The binder, an antibody Fv, covers a surface of helices and neighboring loops on a BsuBI/PstI restriction endonuclease domain-containing protein from Acetobacter.

Target sequence: MPDAESNAATYLTLDGKVFIAPQFAIAYDKELKNGGSCPDFVALDLPKKEIIIVEVSEASSITSLIKKITERKNRWYIPAIEILQKNKIIDESWHPPRFLGIIREEILVKTRNKFQDDADVAFISVEDTAFPWKYWNQRMEKGIANKENQETIFNQ

Starting design: VH: DVQLVESGGGLVQPGGSRKLSCSASGFNYNGSLMHWVRQAPEKGLEWVAYISASGDEQYYADTVKGRFTISRDDPKNTLFLQMTSLRSEDTAMYYCVREKLGPRGLTKFFWGQGTTLTVSS VL: DIVMTQATSSVPVTPGESVSISCRSSKSFSSLPLLMFLYWFLQRPGQSPQLLIYRISIRFSGVPDRFSGSGSGTAFTLTISRLEAEDVGVYYCMQAYKVPLTFGAGTKLELK

All structures are computed, and every effect on binding is a judgment drawn from a structure prediction model's rating of the interface, not a measurement. HC and LC mark the binder's heavy and light chains, each numbered sequentially; unmarked residues belong to the target. Each step edits the baseline, the best design so far.

## Step 1: LC Ser30Tyr

What does LC Ser30Tyr do in CDR-L1?

Prediction: It ranks worse, so the baseline stays. The small serine hydrogen-bonds to Gln85. Tyrosine may not fit the same arrangement, but the variant has no reliable pose to confirm this.

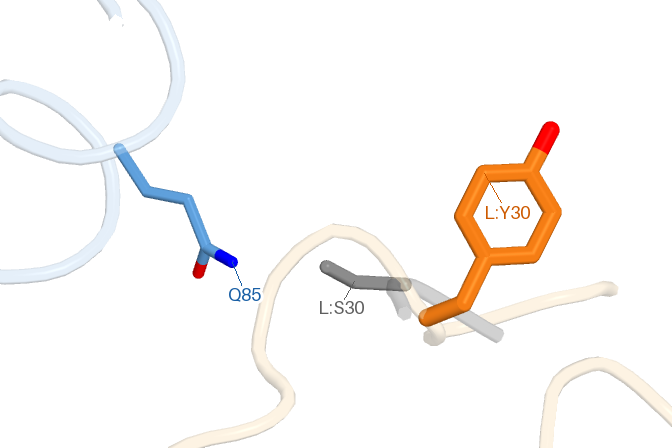
LC Ser30Tyr near Gln85, with the old side chain gray, the new one orange and target residues blue. Here and below, any dashes link polar atoms that lie close in one sampled model; the description keeps to bonds found in a majority of the models.

## Step 2: HC Ser52Tyr and Thr107His

How do HC Ser52Tyr in CDR-H2 and HC Thr107His in CDR-H3 fare together?

Prediction: The pair is a large predicted loss and is dropped. The serine only grazes Glu71, and the threonine Lys73. Larger rings might crowd these spots, but the pose is uncertain and neither edit can be singled out.

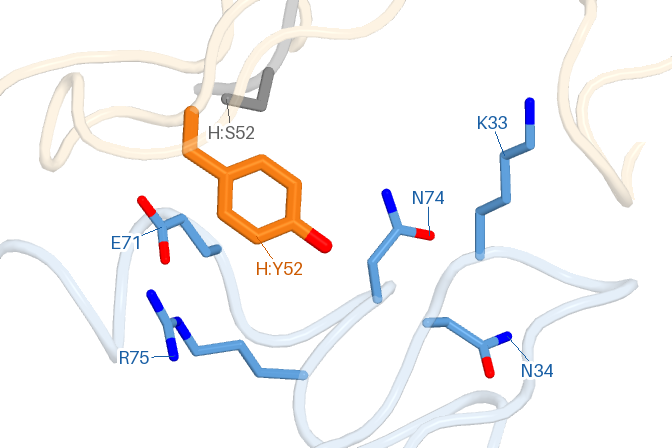
HC Ser52Tyr with Glu71, Asn74 and Arg75.

## Step 3: HC Leu101Tyr

What follows from HC Leu101Tyr in CDR-H3?

Prediction: The rank is essentially unchanged, and leucine stays. Leucine rests against Arg72 and Lys73. Tyrosine lies against Lys73, Tyr77 and Asp120, with a backbone hydrogen bond to Arg72. Meanwhile HC Asp56 loses its salt bridge to Lys67, perhaps offsetting the wider contact.

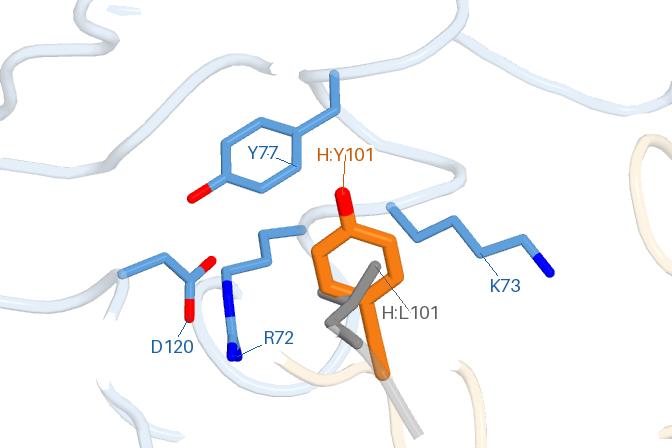
HC Leu101Tyr with Arg72, Lys73, Tyr77 and Asp120.

## Step 4: LC Leu32Asn

How does LC Leu32Asn in CDR-L1 compare with the baseline?

Prediction: It underperforms in silico and is set aside. Leucine nestles among Gln85, Ile90, Asp91 and Glu92. Polar asparagine probably replaces that greasy packing poorly, though its placement is unresolved.

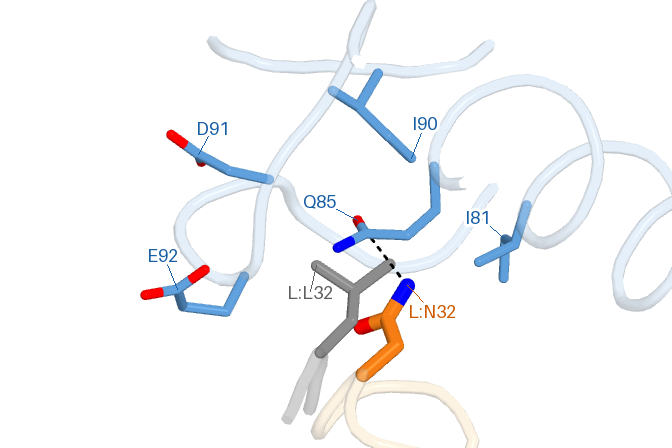
LC Leu32Asn with Gln85, Ile90, Asp91 and Glu92.

## Step 5: HC Glu99Trp and LC Leu32Asn

What happens when HC Glu99Trp in CDR-H3 accompanies LC Leu32Asn?

Prediction: The pair ranks far worse and is discarded. The glutamate forms a salt bridge with Lys73, which neutral tryptophan cannot do. The drop exceeds that of LC Leu32Asn alone, suggesting that the charge matters or the bulk intrudes. No dependable pose settles which.

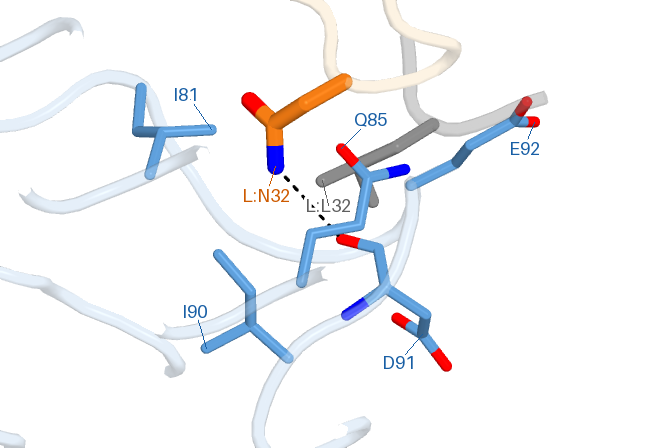
LC Leu32Asn with Ile81, Gln85, Ile90, Asp91 and Glu92.

## Step 6: HC Ala53Gly

What is the effect of HC Ala53Gly in CDR-H2?

Prediction: It is expected to enhance affinity and enters the baseline. Alanine presses on Thr70, whereas glycine merely brushes it. Reduced contact does not itself explain a gain; a more flexible backbone may let the loop settle against the helix.

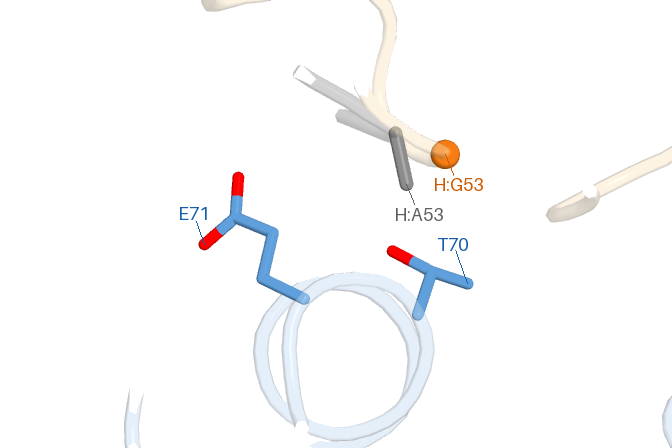
HC Ala53Gly beside Thr70 and Glu71.

## Step 7: HC Glu57Arg and Arg98Thr

Where do HC Glu57Arg in CDR-H2 and HC Arg98Thr in CDR-H3 leave the design?

Prediction: It is inferior by the score, and both edits are dropped. Neither original residue touches the target steadily, nor does the threonine. The new arginine approaches Arg75, where like charges may repel. HC Ser52 gains a hydrogen bond to Glu71, while HC Lys100 loses one to the Asp117 backbone. Either edit could be responsible.

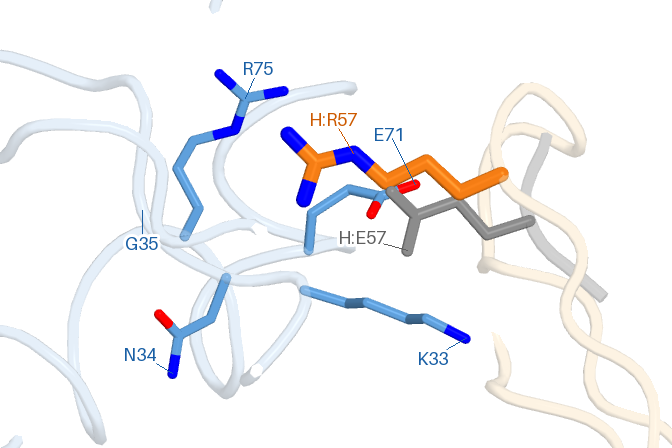
HC Glu57Arg with Lys33, Glu71 and Arg75.

## Step 8: HC Leu101Phe

How does HC Leu101Phe fare in CDR-H3?

Prediction: It outperforms the baseline in silico and is kept. Leucine now contacts Arg72, Lys73 and Tyr77; phenylalanine retains these and reaches Asp120. Elsewhere, LC Leu35 meets Glu92, and HC Lys100 loses its bond to the Asp117 backbone.

A flat ring plausibly suits Tyr77 and the hydrocarbon stems of the basic residues. Yet tyrosine also reaches Asp120 without a gain, so its hydroxyl or the earlier baseline may account for the difference.

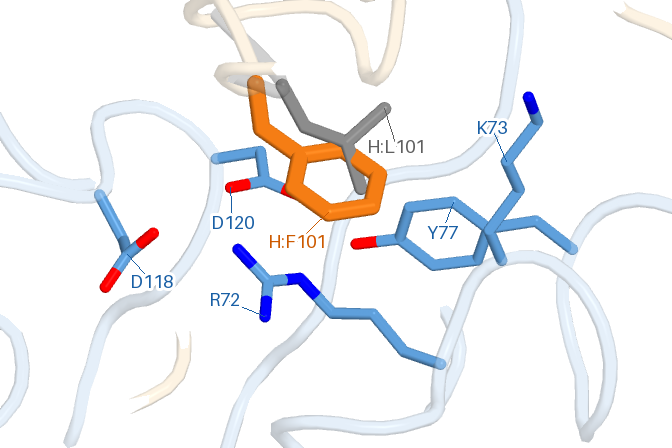
HC Leu101Phe with Arg72, Lys73, Tyr77 and Asp120.

## Step 9: LC Leu32Phe

What does LC Leu32Phe bring to CDR-L1?

Prediction: It is expected to reduce affinity, so leucine remains. Leucine fits among Ile81, Gln85, Ile90, Asp91 and Glu92, and its backbone hydrogen-bonds to Gln85. Phenylalanine keeps only the packing against Gln85. LC Pro33 also loses contact with Ile81, LC Leu35 with Glu92, and HC Ser54 its packing on Glu71. With asparagine also disfavored, the site seems to need both leucine's shape and its nonpolar character.

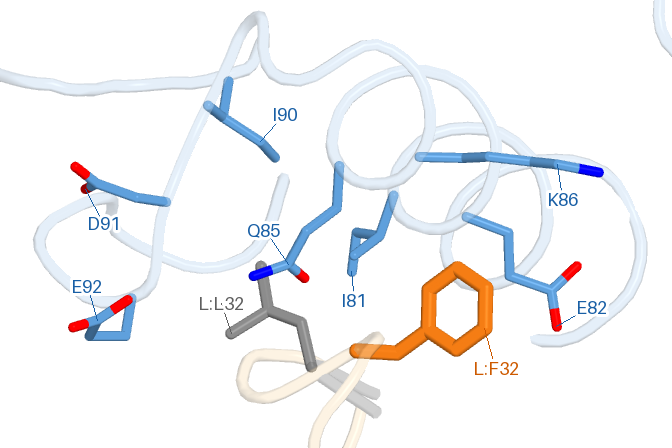
LC Leu32Phe with Ile81, Gln85, Ile90, Asp91 and Glu92.

## Step 10: LC Phe37Asn

What comes of LC Phe37Asn in CDR-L1?

Prediction: A large predicted loss leaves the baseline in place. Phenylalanine lies against Lys73 and Ile78. Asparagine scarcely reaches Lys73, and the binder adopts a different pose, suggesting that the ring helps seat it.

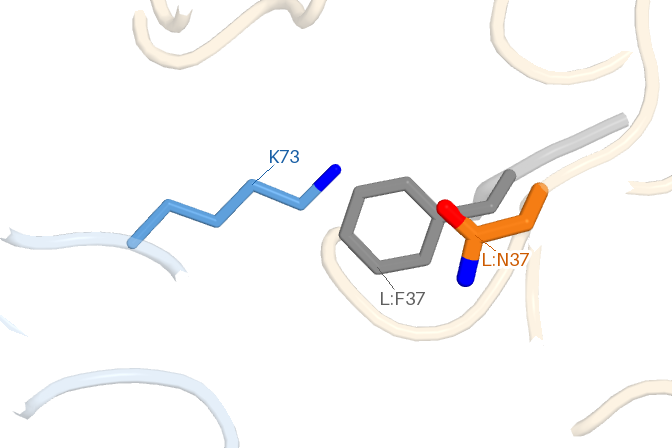
LC Phe37Asn near Lys73, with the old binder overlaid on the new pose.

## Step 11: HC Ser54His

How does the design respond to HC Ser54His in CDR-H2?

Prediction: It ranks worse, and serine stays. Serine touches Lys67 and Glu71, hydrogen-bonds to Glu71, and makes a backbone hydrogen bond with Thr70. Histidine leans on Lys67 and Thr70 without those bonds, probably because its ring cannot match the small hydroxyl's geometry.

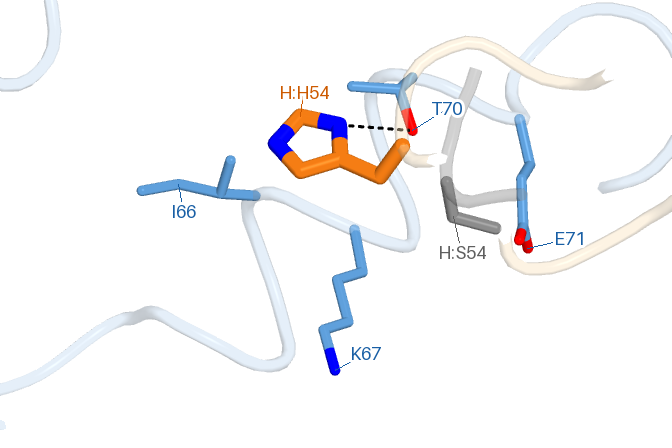
HC Ser54His with Lys67, Thr70 and Glu71.

## Step 12: LC Ser30Tyr and Met36Tyr

What do LC Ser30Tyr and LC Met36Tyr do together in CDR-L1?

Prediction: They give a predicted gain, and both join the baseline. LC Tyr30 trades serine's backbone hydrogen bond with Gln85 for packing against Glu82 and Lys86. LC Tyr36 keeps methionine's contacts with Ile81 and Pro96 and adds a hydrogen bond to the Trp94 backbone, combining a nonpolar ring with a polar tip.

Elsewhere, LC Ser31 gains a backbone hydrogen bond with Gln85, and HC Tyr59 bonds to the Lys33 backbone. However, HC Lys65 nears the like-charged Lys33, and LC Leu35 leaves Glu92. LC Ser30Tyr alone ranks worse on the starting design, but the baseline has since changed, so neither edit earns sole credit.

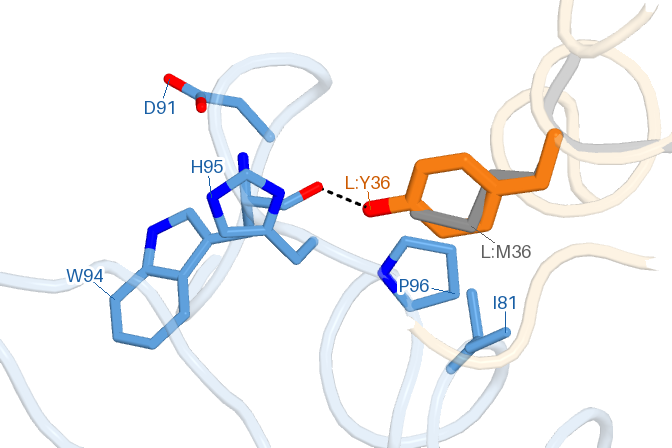
LC Met36Tyr with Ile81, Trp94, His95 and Pro96.

## Step 13: HC Tyr59Gln and LC Tyr30Thr

How do HC Tyr59Gln in CDR-H2 and LC Tyr30Thr in CDR-L1 compare with the baseline?

Prediction: Together they underperform in silico, so both tyrosines stay. HC Tyr59 rests on Lys33 and bonds to its backbone; glutamine makes no lasting contact. LC Thr30 gives up Glu82 and Lys86 for a backbone hydrogen bond with Gln85, while LC Ser31 loses its own. Removing either ring could explain the loss.

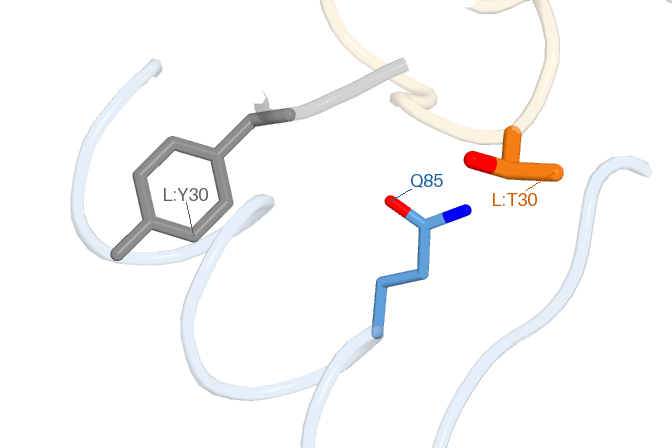
LC Tyr30Thr near Gln85, with the old binder overlaid on the new pose.

## Step 14: HC Gly102Trp and LC Pro33Leu

What results from HC Gly102Trp in CDR-H3 with LC Pro33Leu in CDR-L1?

Prediction: The pair is far inferior by the score and is dropped. Tryptophan, like glycine, only skims Ala119 and Asp120. Leucine extends proline's Ile81 contact to Ile78 and Glu82. However, the hydrogen bonds from HC Tyr59 to Lys33 and LC Ser31 to Gln85 disappear, as does the close approach of HC Lys65 to Lys33. These changes hardly explain so large a drop; replacing glycine or proline may disturb loop shape.

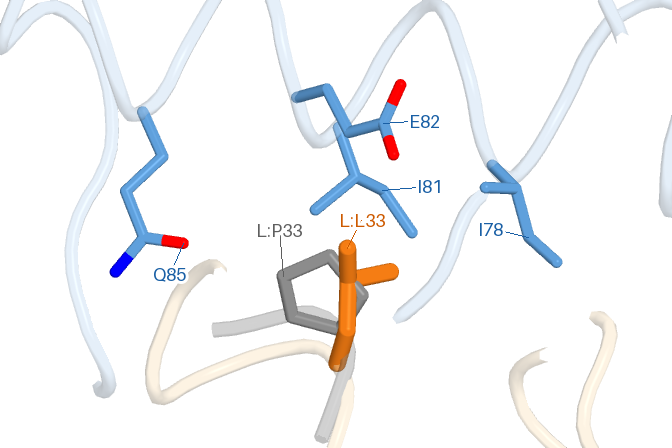
LC Pro33Leu with Ile78, Ile81, Glu82 and Gln85.

## The design and its target

The best design comes from step 12 and carries HC Ala53Gly, HC Leu101Phe, LC Ser30Tyr and LC Met36Tyr. It ranks far better than the start, with a confidently predicted interface.

Final design: VH: DVQLVESGGGLVQPGGSRKLSCSASGFNYNGSLMHWVRQAPEKGLEWVAYISGSGDEQYYADTVKGRFTISRDDPKNTLFLQMTSLRSEDTAMYYCVREKFGPRGLTKFFWGQGTTLTVSS VL: DIVMTQATSSVPVTPGESVSISCRSSKSFYSLPLLYFLYWFLQRPGQSPQLLIYRISIRFSGVPDRFSGSGSGTAFTLTISRLEAEDVGVYYCMQAYKVPLTFGAGTKLELK

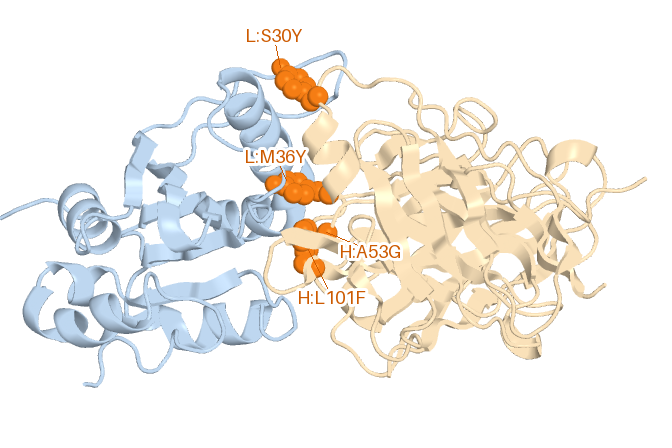
The final complex, with the target pale blue, the binder pale orange and side chains that differ from the start as orange spheres.

The predictions favor well-fitted nonpolar side chains: HC Phe101 against Arg72, Lys73 and Tyr77, LC Phe37 against Lys73 and Ile78, and LC Leu32 among Ile81, Gln85 and Ile90. LC Tyr30 and LC Tyr36 are favored as a pair. Near Thr70 and Glu71, small residues are preferred, namely HC Gly53 and the hydrogen-bonding HC Ser54. Acidic HC Glu99 and HC Asp56 supply modelled salt bridges to Lys73 and Lys67.

The predictions disfavor asparagine at LC 32 or 37, phenylalanine at LC 32, and histidine at HC 54. Less certainly, because these edits come in pairs, they caution against positive charge near Arg75, bulk at HC 52 or 107, and replacing HC Tyr59, HC Gly102 or LC Pro33.